# Nanobody mutations against a TonB C-terminal domain

The target is a TonB C-terminal domain-containing protein from Spirosoma pollinicola.

Target sequence: MNPFGTYLRQNMKYPQAARQAQKEGKVFVNFIVNERGGIEEARVLKSLDSELDAEAVRLVQRMPAWTPGKVNGSVVACRYNLPIPFDL

Starting nanobody (numbered sequentially, as is the target): QVQLQESGGGLVQAGGSLRLSCAVSGSLSDISDFDWYRQAPGKQRELVASLIDFSLKDYADSVKGRFTITRDNAKNTVYLQMNSLKPEDTAVYYCHAGNYERIFSADEGNYWGQGTQVTVSS

Predicted structure:
Amino acid sequence: MNPFGTYLRQNMKYPQAARQAQKEGKVFVNFIVNERGGIEEARVLKSLDSELDAEAVRLVQRMPAWTPGKVNGSVVACRYNLPIPFDL
Amino acid sequence: QVQLQESGGGLVQAGGSLRLSCAVSGSLSDISDFDWYRQAPGKQRELVASLIDFSLKDYADSVKGRFTITRDNAKNTVYLQMNSLKPEDTAVYYCHAGNYERIFSADEGNYWGQGTQVTVSS
Repeated sequence: MNPFGTYLRQNMKYPQAARQAQKEGKVFVNFIVNERGGIEEARVLKSLDSELDAEAVRLVQRMPAWTPGKVNGSVVACRYNLPIPFDL
Repeated sequence: QVQLQESGGGLVQAGGSLRLSCAVSGSLSDISDFDWYRQAPGKQRELVASLIDFSLKDYADSVKGRFTITRDNAKNTVYLQMNSLKPEDTAVYYCHAGNYERIFSADEGNYWGQGTQVTVSS
């Protein structure tokens, strides 16, 4: 099972102009998963298109709470990179 | 299951270079990212370098231009080339592999090595 794929299928709002122009690809978003599993400091690392970039950031910011990272049993804040695929 | 083993740490003078290696074994089919983290005494573990989706490289600002992450697919090994080392680079360095696109967890689906000590003398 792929919870991330399910999240994208249920929540993605493919921008109409990008769909009409048949723009596809990946937007890479960098963000922090804080010690409570919340998402902070989301930013685009590898741009694809301004409208697709904006949708990618929106999707990351609206993700459900993550299970926080642990090092030796202790919760830590971690920075992550996540490719957001846009496929028609 | 993925297993990671770091090597190549040691003592080096400021301005020097080291190359860290991370041997990767096990099933790699679900791994999308390789990263190097470091942890100095009394500090939180920080992300230093990432190899994202096997191609995109990203670095912490404090190491840009000095560190380079690479991968050798034939040897299943990820490297961190560290040049122009500074005393503030002293830390335990950890190799990390993950599949962030498949689950909402910074714990499950994440694999860590045991760490290798890098000490940079002034």

Every structure and binding outcome here is a computer prediction, not a measurement.

## Mutant 1: D33T

What does D33T do in the nanobody's CDR1?

Result: Predicted binding is essentially unchanged. Neither the parent (the best design so far) nor the mutant has a reliable modelled position on the target, so contacts cannot be compared. The starting design remains the parent.

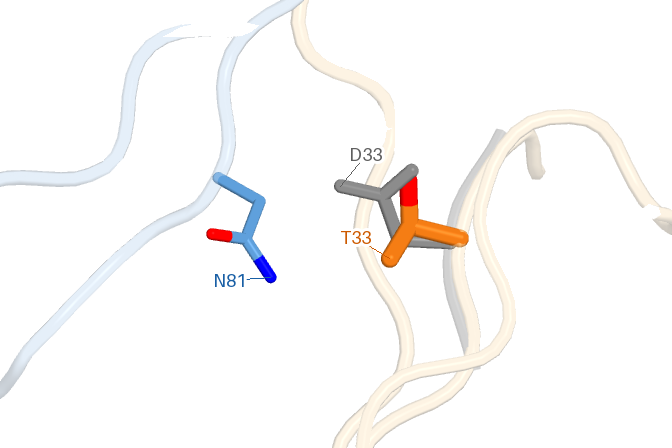
D33T with target Asn81, the old side chain in gray, the new in orange and the target in blue. The close-ups each come from a single predicted structure, whose polar contacts are dashed; the discussion ignores those that don't recur across predictions.

## Mutant 2: D53W and R102S

What follows from D53W in CDR2 together with R102S in CDR3?

Result: The mutant is predicted to bind worse and is dropped. It loses a charge of each sign and gains a bulky ring, but without a dependable pose the cause is unknown.

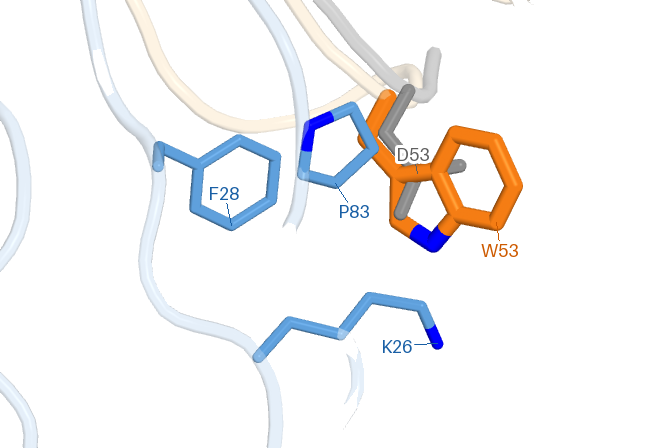
D53W with target Lys26, Phe28 and Pro83.

## Mutant 3: D33P and I52L

How does D33P in CDR1 fare alongside I52L in CDR2?

Result: The score is about level, and the parent stays. Proline restricts the backbone and leucine shifts a side-chain branch, yet the nanobody's placement remains uncertain.

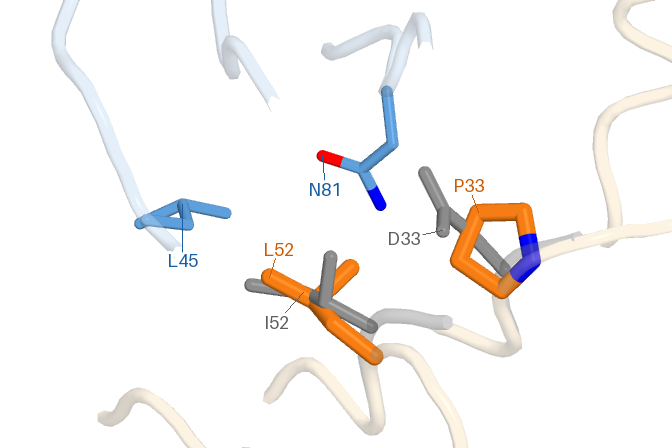
I52L and D33P with target Leu45 and Asn81, the old binder overlaid on the new pose.

## Mutant 4: D33S

Does D33S, a small hydroxyl side chain in CDR1, make a difference?

Result: The mutation is computed to be neutral and is not kept. Like threonine, serine removes the negative charge without settling the nanobody on the target.

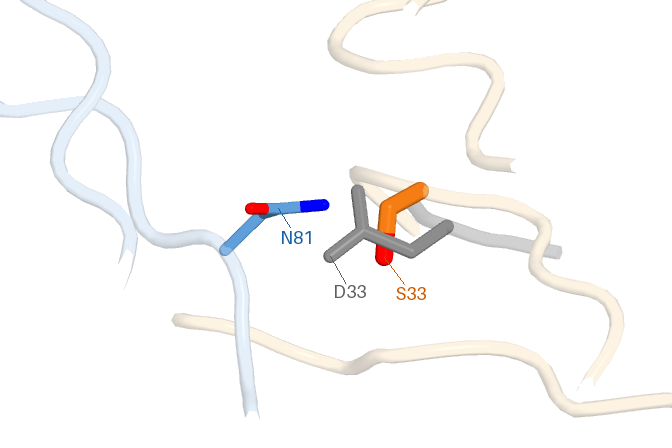
D33S with target Asn81.

## Mutant 5: D58I

What happens when D58I replaces an acid in CDR2 with a branched hydrocarbon?

Result: The mutation is expected to hurt, so Asp58 stays. Both complexes are too uncertain for contacts to explain why.

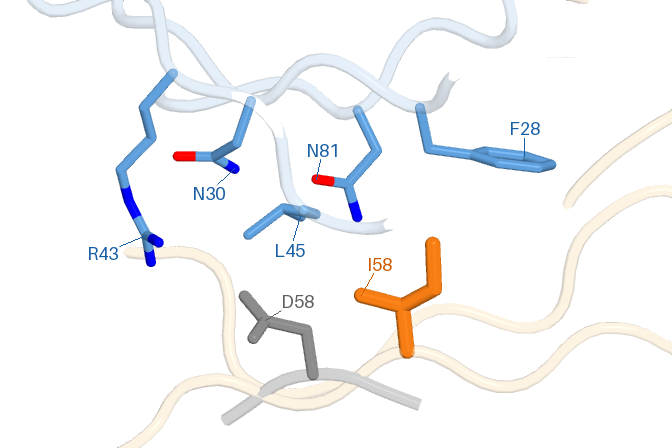
D58I with target Phe28, Asn30, Arg43, Leu45 and Asn81.

## Mutant 6: Y100S and F104V

What is the effect of Y100S and F104V, which remove two aromatic rings from CDR3?

Result: Predicted binding is weaker, and the pair is discarded. Lost hydrophobic surface is a possible reason, though there is no trustworthy pose to check it against.

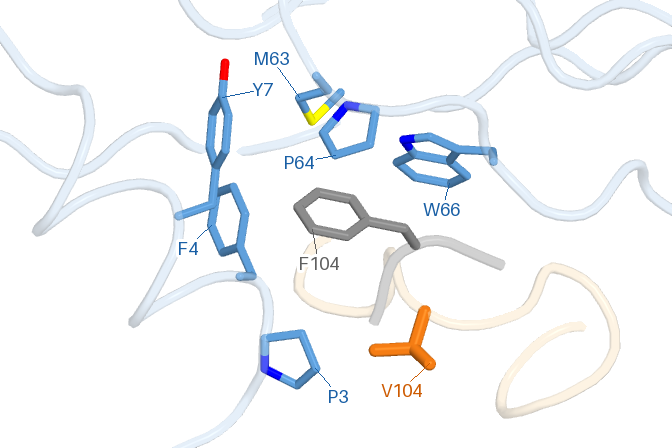
F104V with target Pro3, Phe4, Tyr7, Met63, Pro64 and Trp66.

## Mutant 7: Y100D

How does Y100D, an acid in place of a CDR3 ring, compare with the parent?

Result: The two score about the same, so Tyr100 stays. Despite the sharp chemical change, the binding arrangement is still unresolved.

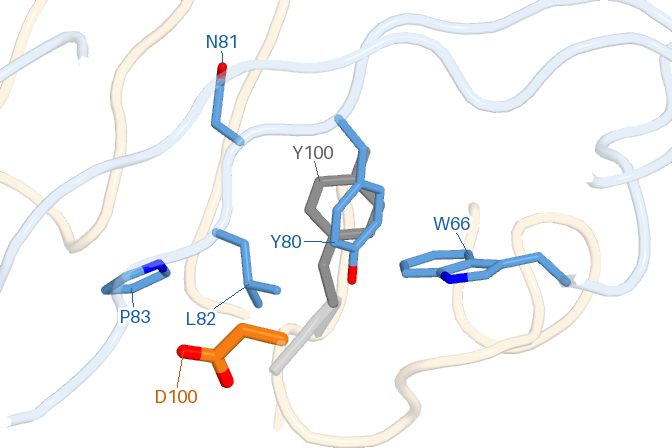
Y100D with target Trp66, Tyr80, Asn81, Leu82 and Pro83.

## Mutant 8: Y100T and A106M

What do Y100T and A106M do together in CDR3?

Result: This mutant is inferior by the score and is set aside. One side chain shrinks and the other lengthens, but no reliable contacts show which matters.

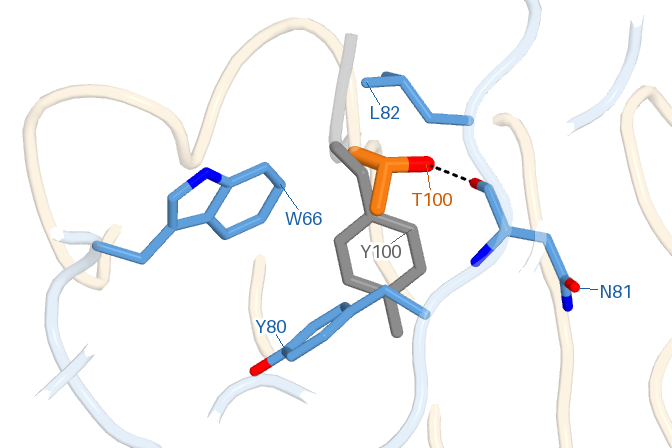
Y100T with target Trp66, Tyr80, Asn81 and Leu82.

## Mutant 9: D53W and D58W

What if D53W and D58W turn two CDR2 acids into tryptophans?

Result: The pair is computed to be unfavorable, and the parent stands. Large rings can bury much surface when they fit, but these produce no well-defined complex.

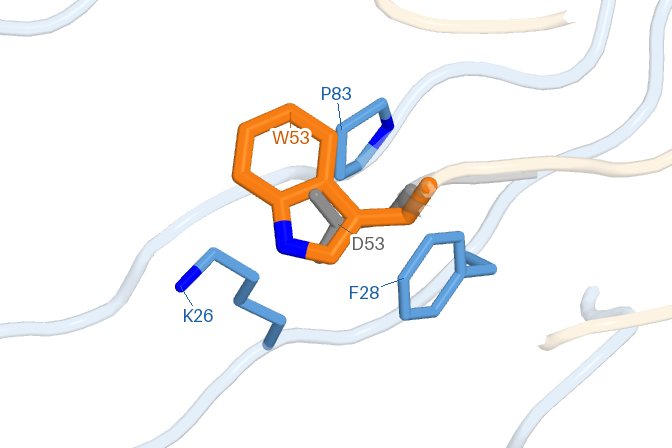
D53W with target Lys26, Phe28 and Pro83.

## Mutant 10: Y100A

What comes of trimming a CDR3 side chain to a methyl group with Y100A?

Result: Predicted binding hardly moves, and the mutation is not adopted. With both poses in doubt, this says little about the ring's value in a settled interface.

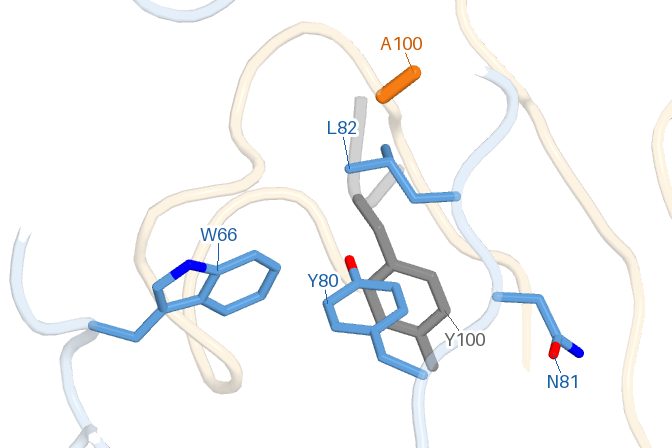
Y100A with target Trp66, Tyr80, Asn81 and Leu82.

## Mutant 11: Y100M

How does Y100M, a flexible nonpolar replacement in CDR3, perform?

Result: It roughly ties with the parent, which is retained. Methionine can adapt to many pockets, but the nanobody still has no clear seat on the target.

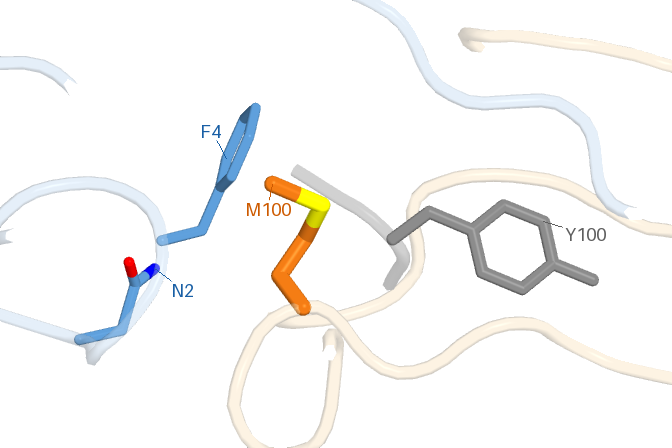
Y100M with target Asn2 and Phe4, the old binder overlaid on the new pose.

## Mutant 12: D58S and Y100F

What happens with D58S in CDR2 and Y100F in CDR3?

Result: No real change in binding is predicted, and neither mutation is kept. Removing a charge and the ring's hydroxyl leaves the pose undetermined.

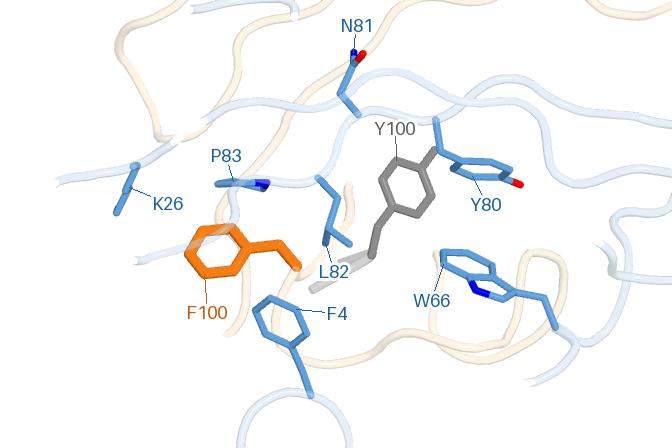
Y100F with target Phe4, Lys26, Trp66, Tyr80, Asn81, Leu82 and Pro83.

## Mutant 13: L56P and Y100F

How does Y100F fare when paired with L56P in CDR2?

Result: The mutant is predicted to bind worse and is dropped. Since Y100F is tolerated alongside D58S, the proline is the likelier cause, perhaps by constraining CDR2. No dependable contacts are available to confirm this.

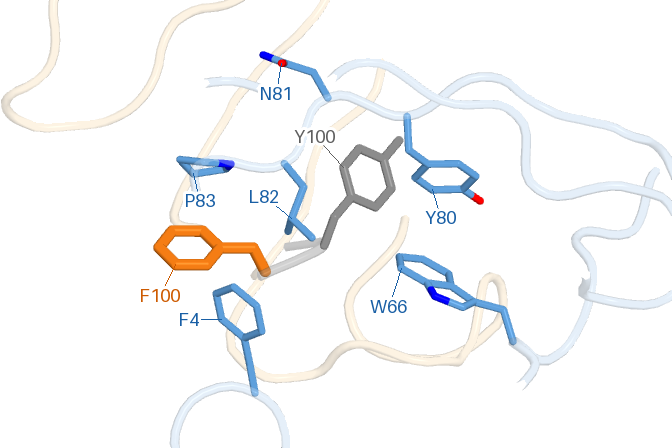
Y100F with target Phe4, Trp66, Tyr80, Asn81, Leu82 and Pro83.

## Mutant 14: G98L

What does G98L do near the start of CDR3?

Result: Predicted binding is stronger, and this mutant becomes the parent. The Gly98 design has no reliable placement, whereas the mutant settles with Leu98 against Tyr80, on a target strand. Leucine offers a nonpolar surface to that ring and allows fewer backbone conformations than glycine. Either effect could help fix the pose, and here a single mutation is responsible.

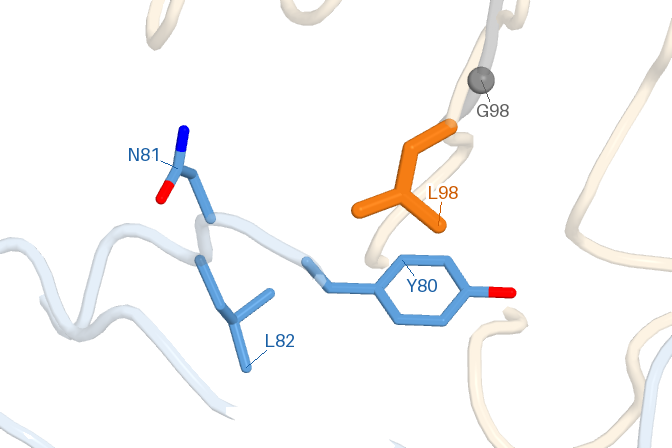
G98L with target Tyr80, Asn81 and Leu82.

## Mutant 15: D33T and I103L

What follows from D33T in CDR1 combined with I103L in CDR3?

Result: The mutant is superior by the score, and both mutations carry forward. The nanobody's Asp33 only grazes target Asn81 and Pro83, and Thr33 makes no lasting contact. Leu103 rests against the same hydrophobic target residues as Ile103: Phe4, Trp66 and Leu82. Elsewhere, the nanobody's Asp53 gains contact with target Pro83, and its Glu108 with target Thr67.

Leucine's branching may fit the hydrophobic patch better, or losing a charge at the interface edge may help. D33T alone is neutral in the starting design, but that design lacks a settled pose, so the credit cannot be assigned.

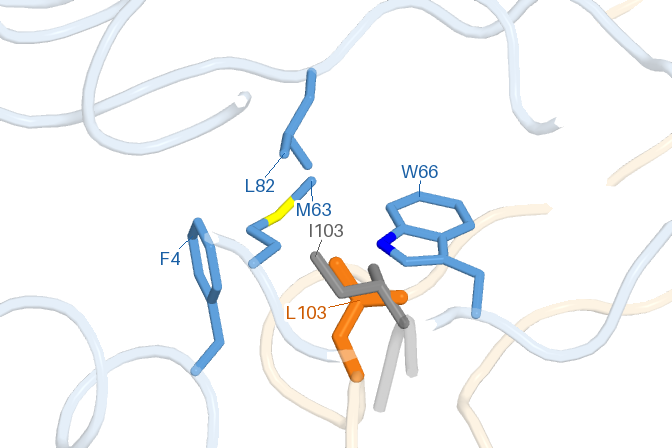
I103L with target Phe4, Met63, Trp66 and Leu82.

## Mutant 16: L56F and N110Q

What is the effect of L56F in CDR2 with N110Q in CDR3?

Result: The pair is computed to be favorable and joins the parent. Leu56 lies against target Phe28 and Lys46, and Phe56 keeps these while also reaching target Leu45. Gln110 preserves the hydrogen bond that Asn110 makes to target Tyr80 and now also nestles against that residue.

Each larger side chain keeps its chemical character and covers more of the target's strands, which plausibly explains the gain, though their shares are unknown. The gain comes despite lost contacts between nanobody Arg45 and target Val71, and between nanobody Asp53 and target Pro83.

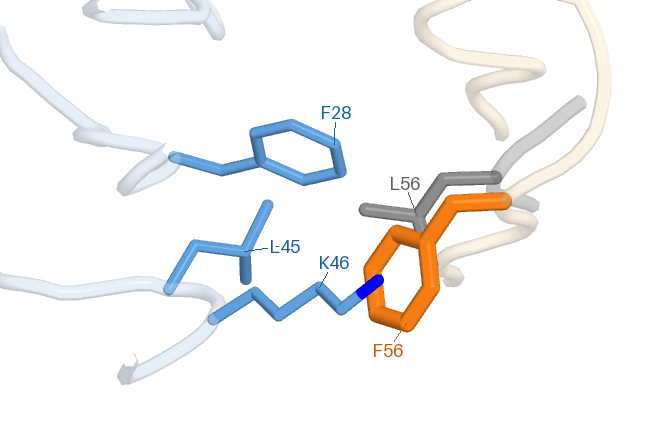
L56F with target Phe28, Leu45 and Lys46.

## Mutant 17: S32N and E101S

How do S32N in CDR1 and E101S in CDR3 compare with the parent?

Result: Together they are expected to hurt, and neither is kept. Nanobody position 32 makes no sustained target contact as serine or asparagine. Glu101 leans against target Asn2, while the shorter Ser101 only brushes the target from Met1 to Phe4. The nanobody's Asp53 also loses contact with target Phe28. Reduced reach at position 101 is a reasonable explanation, although an indirect effect of S32N cannot be excluded.

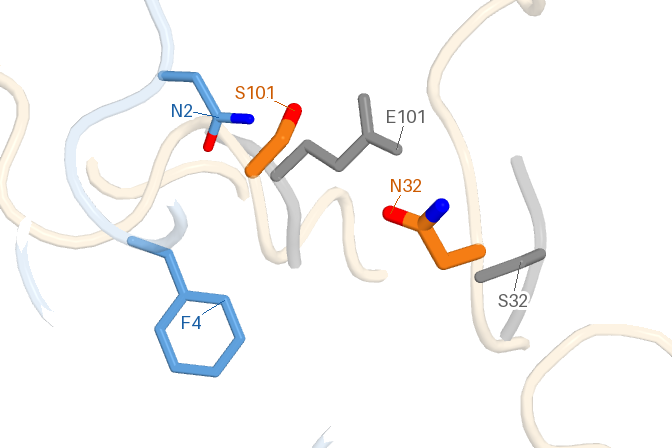
E101S and S32N with target Asn2 and Phe4.

## Mutant 18: S105G and G109Y

What happens when S105G and G109Y remove one CDR3 side chain and add another?

Result: The mutant is predicted to bind better and replaces the parent. Nanobody position 105 just skims target Pro3 before and after. Gly109 has no persistent contact, but Tyr109 lies against Trp66 and hydrogen-bonds to the backbone of Thr67, both in a target loop. Tyrosine suits such a spot because it combines an aromatic face with a polar tip. It is the more visible contributor, though Gly105 may also let CDR3 adjust.

The wider interface shifts too. Nanobody Glu101 gains a backbone-to-backbone hydrogen bond with target Phe4, while nanobody Arg45 and Asp53 regain target Val71 and Pro83, respectively. Nanobody Tyr37 loses contact with target Cys78, Asp53 leaves target Phe28, and Glu108 gives up a hydrogen bond to target Thr67.

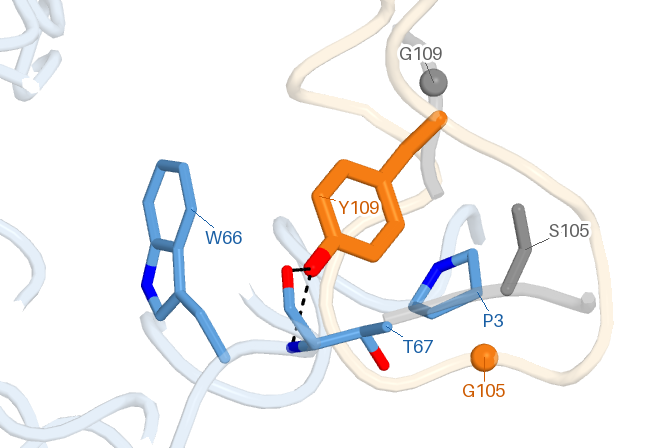
G109Y and S105G with target Pro3, Trp66 and Thr67.

## Mutant 19: E101N and F104I

What do E101N and F104I do together in CDR3?

Result: Predicted binding is far weaker, and the parent is retained. Phe104 sits among Phe4 and Tyr7 of a target helix and Met63, Pro64 and Trp66 of a target loop. Ile104 keeps Tyr7 and Pro64 and picks up Pro3, but loses Phe4, Met63 and Trp66.

Asn101 stays against target Asn2 and adds a hydrogen bond to it, yet the backbone hydrogen bonds from nanobody positions 101 and 103 to target Phe4 both disappear. A new contact between nanobody Tyr109 and target Thr67 does not compensate. Isoleucine probably cannot fill this aromatic pocket as a flat ring does, although E101N may share responsibility.

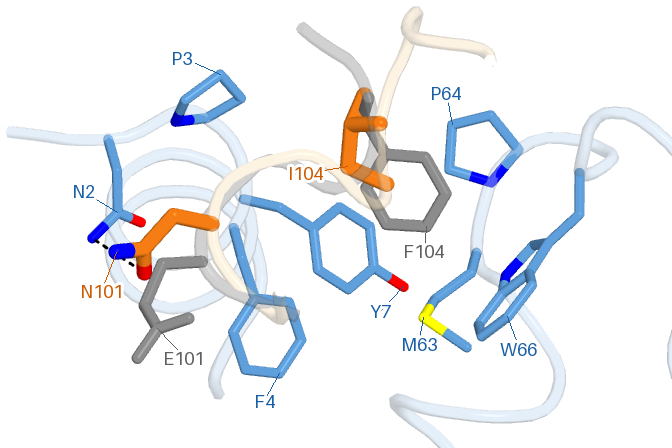
F104I and E101N with target Asn2, Pro3, Phe4, Tyr7, Met63, Pro64 and Trp66.

## The best design and what the target favors

Mutant 18 is the best overall, carrying D33T, L56F, G98L, I103L, S105G, G109Y and N110Q. It is far superior to the starting design by the score, and its interface is modelled with confidence.

Final sequence: QVQLQESGGGLVQAGGSLRLSCAVSGSLSDISTFDWYRQAPGKQRELVASLIDFSFKDYADSVKGRFTITRDNAKNTVYLQMNSLKPEDTAVYYCHALNYERLFGADEYQYWGQGTQVTVSS

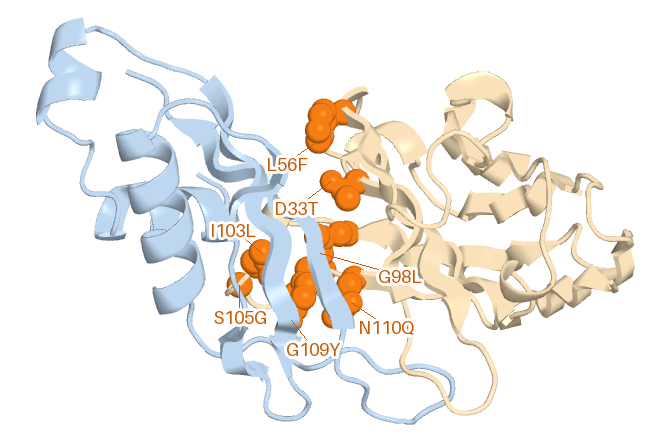
The whole final complex, with the target pale blue, the nanobody pale orange and side chains that differ from the start as orange spheres.

The predictions favor a hydrophobic, largely aromatic CDR3 over the target patch around Phe4, Trp66 and Leu82. The nanobody's Tyr100, Leu103, Phe104 and Tyr109 cover this region, while the backbones of Glu101 and Leu103 hydrogen-bond to target Phe4. Nearby, target Tyr80 meets nanobody His96 and the long amide of Gln110. Leucine is favored over glycine at nanobody position 98, although its Tyr80 contact is not evident in the final model.

On the target's strands, the predictions favor nonpolar CDR2 side chains with polar partners beside them. Nanobody Ile52 and Phe56 cover target Phe28, with Phe56 extending to Leu45 and Lys46. Nanobody Asp53 forms a salt bridge with target Lys26, and Ser50 hydrogen-bonds to target Asn81. The framework also participates: Tyr37 hydrogen-bonds to the backbone of target Arg79, Leu47 rests against that arginine, Trp112 meets target Cys78, and Arg45 and Tyr94 contact target Val71.

The predictions disfavor isoleucine at nanobody position 58. With less certainty, because these mutations come only in pairs, they also argue against tryptophan at 53, proline at 56, a shorter side chain at 101 and, especially, loss of the aromatic ring at 104.